Antibody Fv variants against a Burkholderia helix-turn-helix protein

Target, a helix-turn-helix domain-containing protein from Burkholderia: MSLHHENLAWEIELPSVKKIVLLAIARAANLNNRECCPSVQHLAFKCGLSESAVRSGIEALVELGLLEVMKVPGKGRVYRVMLGVEQPA

Starting Fv: VH: QVQLVQSGGEVKKPGASVKVSCKASGYTFTVYRLSWVRQAPGQGLEWMGWIVPFNRKTNYEQKFQGRVTMTTDTSTGTAYMELRSLTSDDTAVYYCARLNPDLEPFGDEDPSAVWGQGTTVTVSS VL: DIQLTQSPDSLAVSLGERATINCKSSQSVYNDFTEKNKLAWYQQKPGQPPKLLIYWASTRASGVPDRFSGSGSGTDFTLTISSLQAEDVAVYYCQQYFNLRYTFGGGTKVDIK

Numbering runs sequentially along each chain. Binder residues are labelled heavy or light, and all others are the target's. The structures and binding changes here come from computational prediction, and none has been observed in an experiment.

The site centres on the target helix carrying R55, E59, E63 and L64. In the starting design, the first lead, CDR-L1 covers R55 and E59, while heavy R33, heavy N100 and light Y102 hydrogen-bond to E63. CDR-H3 also reaches V17 and K18 on another helix, and CDR-H2 lies by G65, L66 and E68.

The heavy K57N + light Y97I variant is predicted to show much weaker binding than the current lead. Heavy K57 in CDR-H2 forms a salt bridge with target E68, which neutral asparagine cannot reproduce, while light Y97 in CDR-L3 only grazes E63. The lost charge is a plausible cause, but the variant cannot be placed reliably and neither mutation is isolated. Both are dropped.

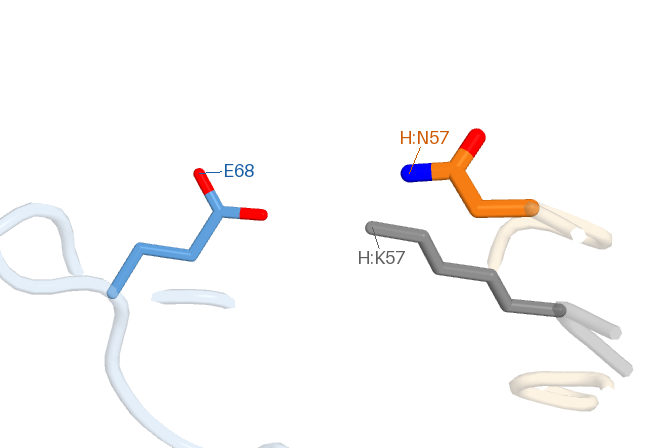
Heavy K57N beside target E68, with the old side chain in gray, the new one in orange and the target in blue. Only one of the repeated predictions is pictured each time, with dashes for its possible hydrogen bonds; a bond that most other predictions lack is treated as absent in the text.

The heavy T28N + heavy N55R + light F33D variant is a weaker predicted binder than the current lead and is set aside. Its binding geometry is uncertain. In the lead, heavy T28 hydrogen-bonds to target E13, heavy N55 brushes the target's tail, and light F33 rests against V40, R55, I58, E59 and R77. Trading that ring for a small, charged aspartate may be costly, though the mutations are not separated.

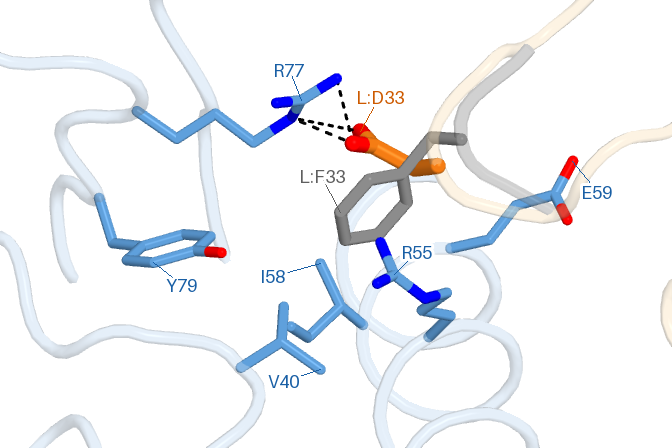
Light F33D among target V40, R55, I58, E59, R77 and Y79.

After heavy T28L, the binder is expected to hold the target about as tightly as the current lead, which stays. This CDR-H1 position still lies against target E13 but loses its hydrogen bond, and heavy L103 slips off E63. The threonine hydroxyl appears dispensable.

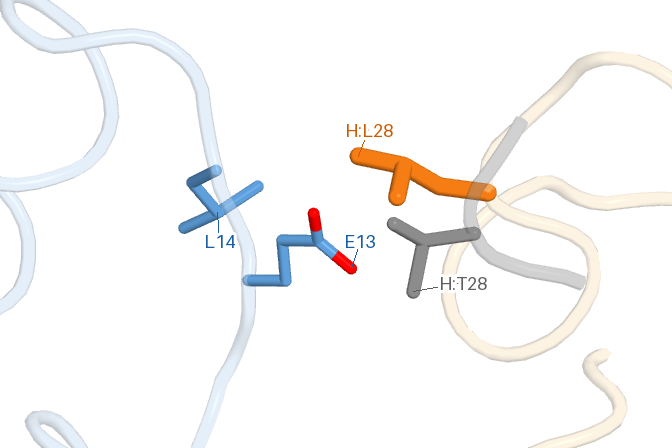
Heavy T28L next to target E13 and L14.

Relative to the current lead, heavy F54I + N55D + R56I makes a poorer predicted binder, so the lead stands. In CDR-H2, heavy F54 covers target G65 and L66, heavy N55 skims V85 to Q87, and heavy R56 leans on P88. The new contacts are unresolved, though a more negative loop may sit badly near target E86.

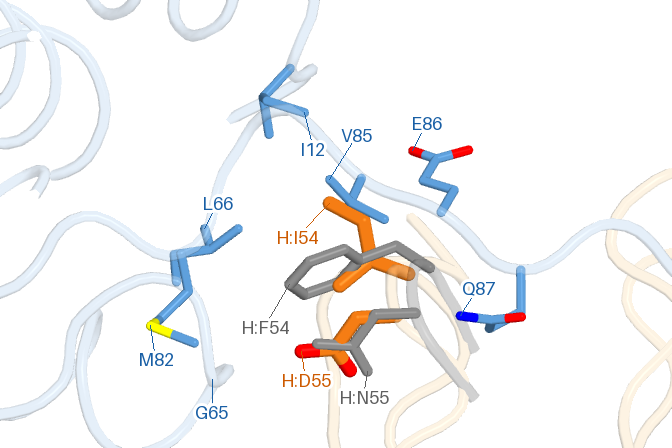
Heavy F54I and N55D, laid onto the earlier pose, with target I12, G65, L66 and V85 to Q87.

Heavy K57R is predicted to give stronger binding than the current lead, and it is carried forward. Arginine keeps the salt bridge with target E68 and adds packing against M82, so its longer reach and flat guanidinium group may explain the gain. Elsewhere, heavy R33 picks up a hydrogen bond to the V62 backbone, and heavy T28 loses its bond to E13.

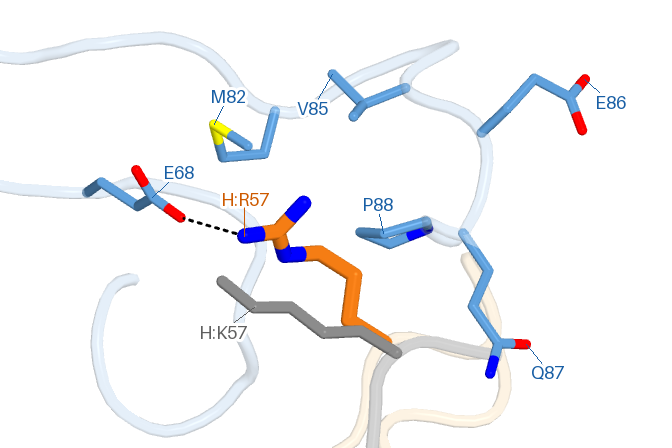
Heavy K57R with target E68, M82 and V85 to P88.

The heavy R57D + L103Y + F106Y variant is modelled as a far weaker binder than the current lead and is discarded. Aspartate reverses the charge that pairs with target E68. In CDR-H3, heavy L103 nestles against A60, E63 and L64, and heavy F106 against V17 and A53, where larger, more polar tyrosines may fit poorly. No dependable structure emerges, and the effects cannot be separated.

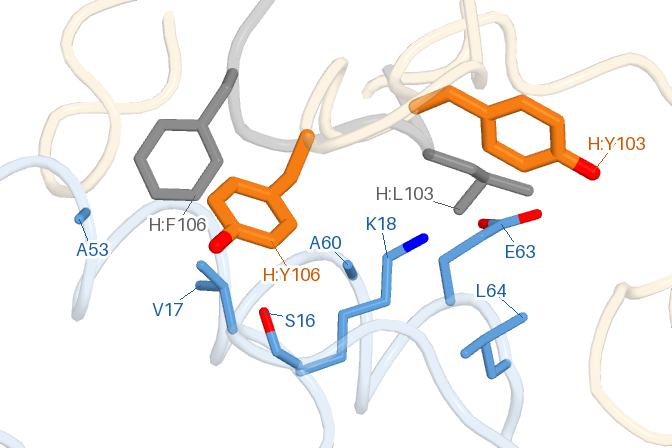
Heavy L103Y and F106Y, laid onto the earlier pose, near target V17, K18, A53, A60, E63 and L64.

After heavy L103D alone, the predicted hold on the target is much looser than the current lead's, so leucine stays. It contacts target A60, E63 and L64 while its backbone hydrogen-bonds to K18. Where aspartate would settle is unclear, but it likely sacrifices nonpolar packing and brings a negative charge up to E63.

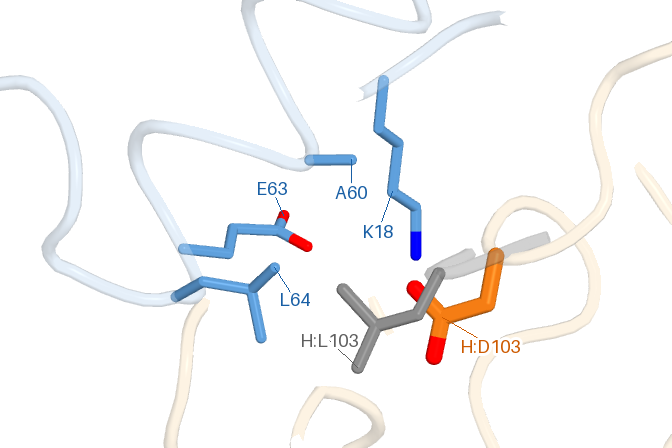
Heavy L103D with target K18, A60, E63 and L64.

Relative to the current lead, heavy F54L + light Y102R gives an equivalent predicted binder and is not adopted. Heavy L54 touches target I12 and L66 as the phenylalanine does, and light R102 in CDR-L3 turns a hydrogen bond with E63 into a salt bridge. The Fv shifts, pairing light K38 with E59 and bonding heavy N55 to the L64 backbone. Losses may offset this, as heavy R57 parts from E68, heavy Y32 from L64 and heavy R33 from V62.

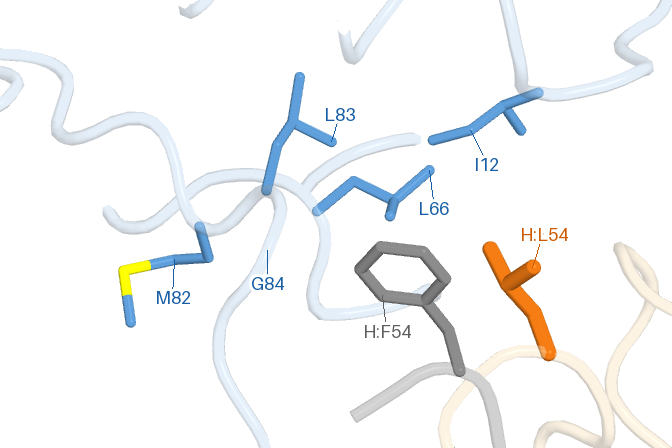
Heavy F54L with target I12, L66 and M82 to G84.

The heavy Y32K + R57S + P105R variant is expected to show far weaker binding than the current lead and is dropped. In the lead, heavy Y32 lies on target L64, heavy R57 engages E68 and M82, and heavy P105 grazes K18 and S56. Serine cannot keep the salt bridge, and replacing proline with arginine could loosen CDR-H3 and repel K18. Without a reliable structure, these remain guesses.

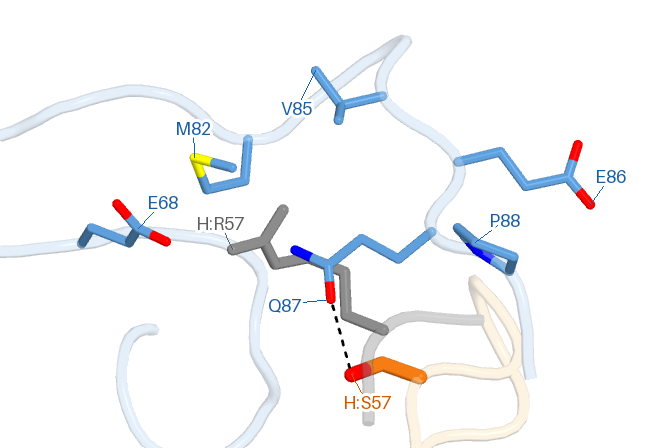
Heavy R57S with target E68, M82 and V85 to P88.

The light T34I + Y102R variant is a stronger predicted binder than the current lead and replaces it. Light I34 in CDR-L1 keeps the threonine's contacts with target R55 and E59, offering their aliphatic stems more nonpolar surface. Light R102 again forms a salt bridge with E63, and light K38 pairs with E59, while heavy R33, N100 and L103 each give up a contact with E63. The earlier tie involving light Y102R suggests the isoleucine matters, but that variant also carries heavy F54L, so credit remains uncertain.

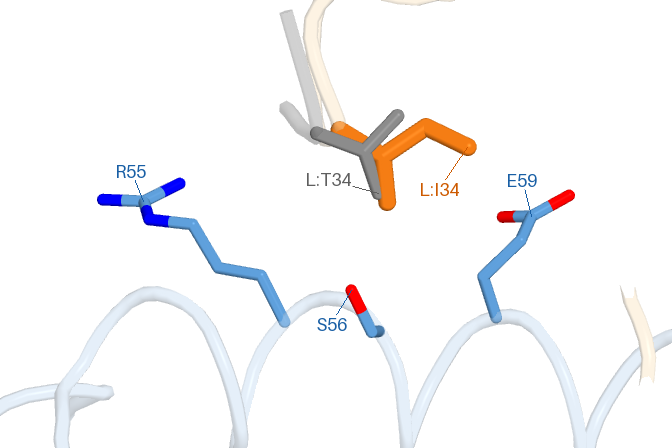
Light T34I with target R55, S56 and E59.

After heavy R33L + heavy F54L + light L100M, the binder is predicted to grip the target more tightly than the current lead, and all three are kept. Heavy L33 packs against target E63 where arginine bonds to its backbone, and light M100 reaches E63 where leucine makes no lasting contact. Heavy L54 meets I12 and L66, in place of the ring on G65 and L66. The Fv shifts: heavy Y32 moves from L64 to P15, heavy V52 and N55 engage L64, and polar links to E86 and Q87 break. Closer packing around E63 and L64 may account for the joint gain.

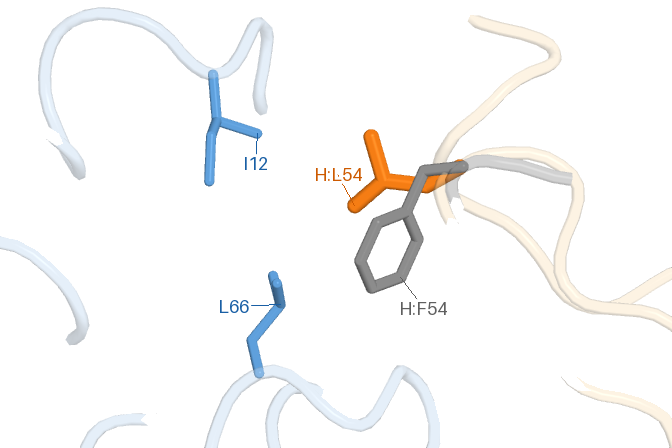
Heavy F54L with target I12 and L66, the old binder laid onto the new pose.

Relative to the current lead, heavy N55H makes a poorer modelled binder, so asparagine stays. Histidine keeps the hydrogen bond to the target's L64 backbone but no longer rests on Q87. Heavy F106 gains contact with A53, while heavy Y32 leaves P15, heavy V52 leaves L64 and heavy R57 releases the E63 backbone. The ring may unsettle the surrounding fit.

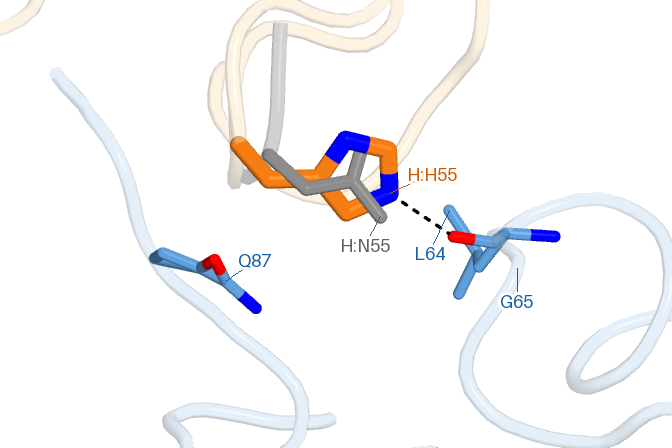
Heavy N55H with target L64, G65 and Q87.

The heavy E109W + light D32R + light F33L variant is predicted to show much weaker binding than the current lead and is discarded. Heavy E109 in CDR-H3 forms a salt bridge with target K18 and hydrogen-bonds to the V17 and K18 backbone, a helix start well suited to a carboxylate. Tryptophan loses all this and merely brushes S56, and neighbouring heavy D108 loses P15 and the S16 backbone. Light R32 puts a positive charge near target K71, and light L33 no longer reaches V40. Each could contribute.

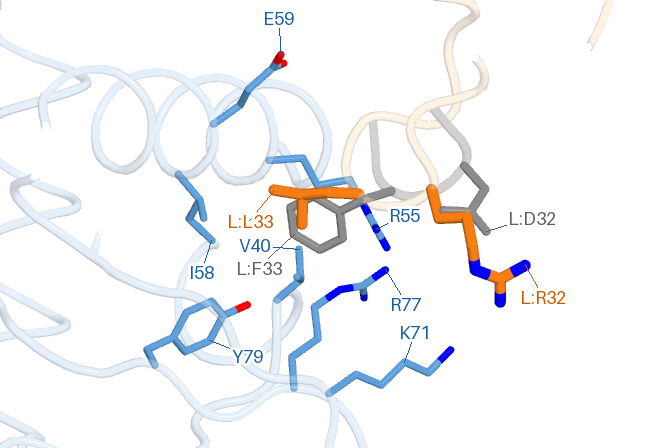
Light F33L and D32R with target V40, R55, I58, E59, K71 and R77.

The heavy N55T + D102L + D108I variant is computed to be a weaker binder than the current lead, which stands. Heavy T55 keeps the bond to the target's L64 backbone but loses Q87. Heavy L102 replaces a like-charge approach to E63 with packing, while heavy I108 forfeits the aspartate's contact with P15 and hydrogen bonds to S16. The losses seem to outweigh any relief near E63.

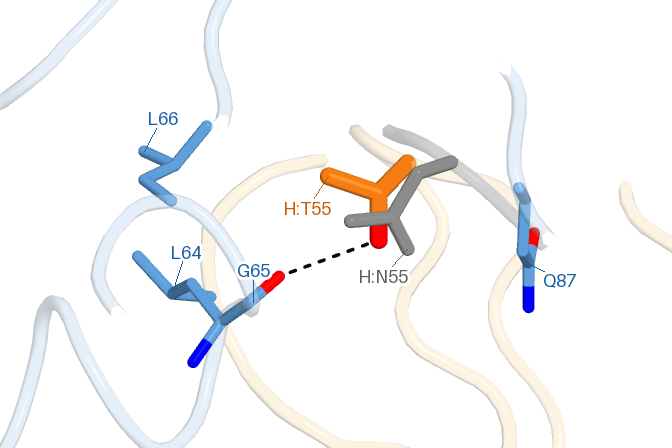
Heavy N55T with target L64, G65, L66 and Q87.

After heavy R57N + heavy D102Y + light N31H, the binder is expected to hold on more loosely than the current lead, and none is kept. Heavy Y102 removes the charge near target E63 and settles against A60. However, heavy N57 lacks the arginine's bond to the E63 backbone and only skims G65, and light H31 loses the hydrogen bond to E59. These broken bonds, with lost packing at I12, L49 and S56, may explain the decline.

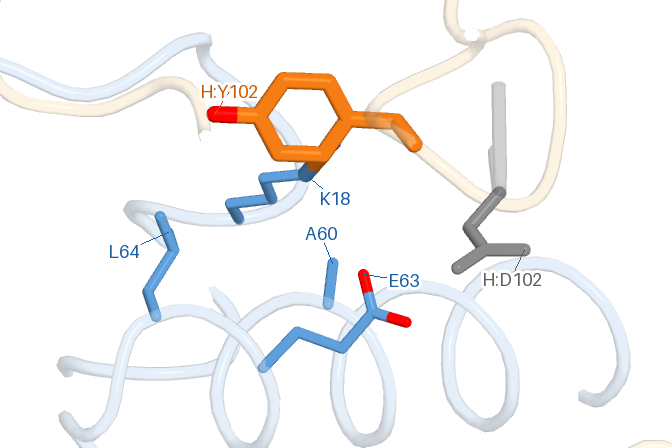
Heavy D102Y with target K18, A60, E63 and L64.

The best design carries heavy R33L + F54L + K57R and light T34I + L100M + Y102R. It is predicted to bind far better than the start, with moderate confidence in the modelled interface.

Final Fv: VH: QVQLVQSGGEVKKPGASVKVSCKASGYTFTVYLLSWVRQAPGQGLEWMGWIVPLNRRTNYEQKFQGRVTMTTDTSTGTAYMELRSLTSDDTAVYYCARLNPDLEPFGDEDPSAVWGQGTTVTVSS VL: DIQLTQSPDSLAVSLGERATINCKSSQSVYNDFIEKNKLAWYQQKPGQPPKLLIYWASTRASGVPDRFSGSGSGTDFTLTISSLQAEDVAVYYCQQYFNMRRTFGGGTKVDIK

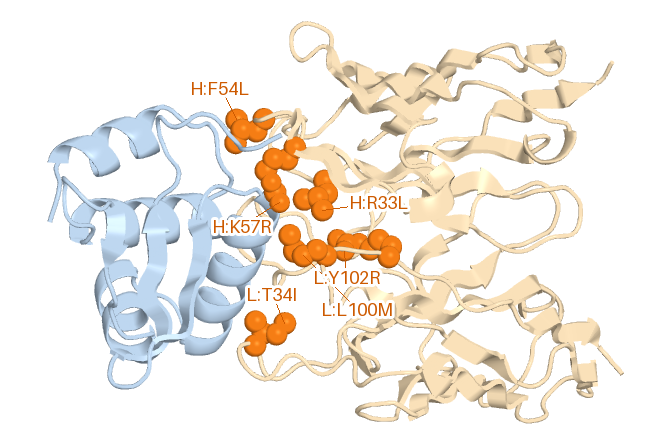
The final complex, with the target pale blue, the binder pale orange and side chains that differ from the start as orange spheres.

The predictions favor a binder that combines nonpolar packing along the target's R55 to L64 helix with partners for its glutamates. That means a ring at light 33 against V40, R55 and I58, and aliphatic side chains at light 34 and heavy 103. Around E63, heavy L33 and light M100 supply packing and light R102 a positive charge, while light N31 hydrogen-bonds to E59. Several of these preferences rest on grouped mutations.

In CDR-H2, the predictions favor a hydrophobic residue at heavy 54 against I12 and L66, with asparagine at heavy 55 and arginine at heavy 57 bonding to the target backbone. Acidic residues at heavy 108 and 109 appear to suit the helix start at S16 to K18. Changes to avoid are aspartate at heavy 103 and histidine at heavy 55 and, on less direct evidence, short side chains at heavy 57, loss of the light 33 ring, positive charge near target K71 and hydrophobic replacements at heavy 108 or 109.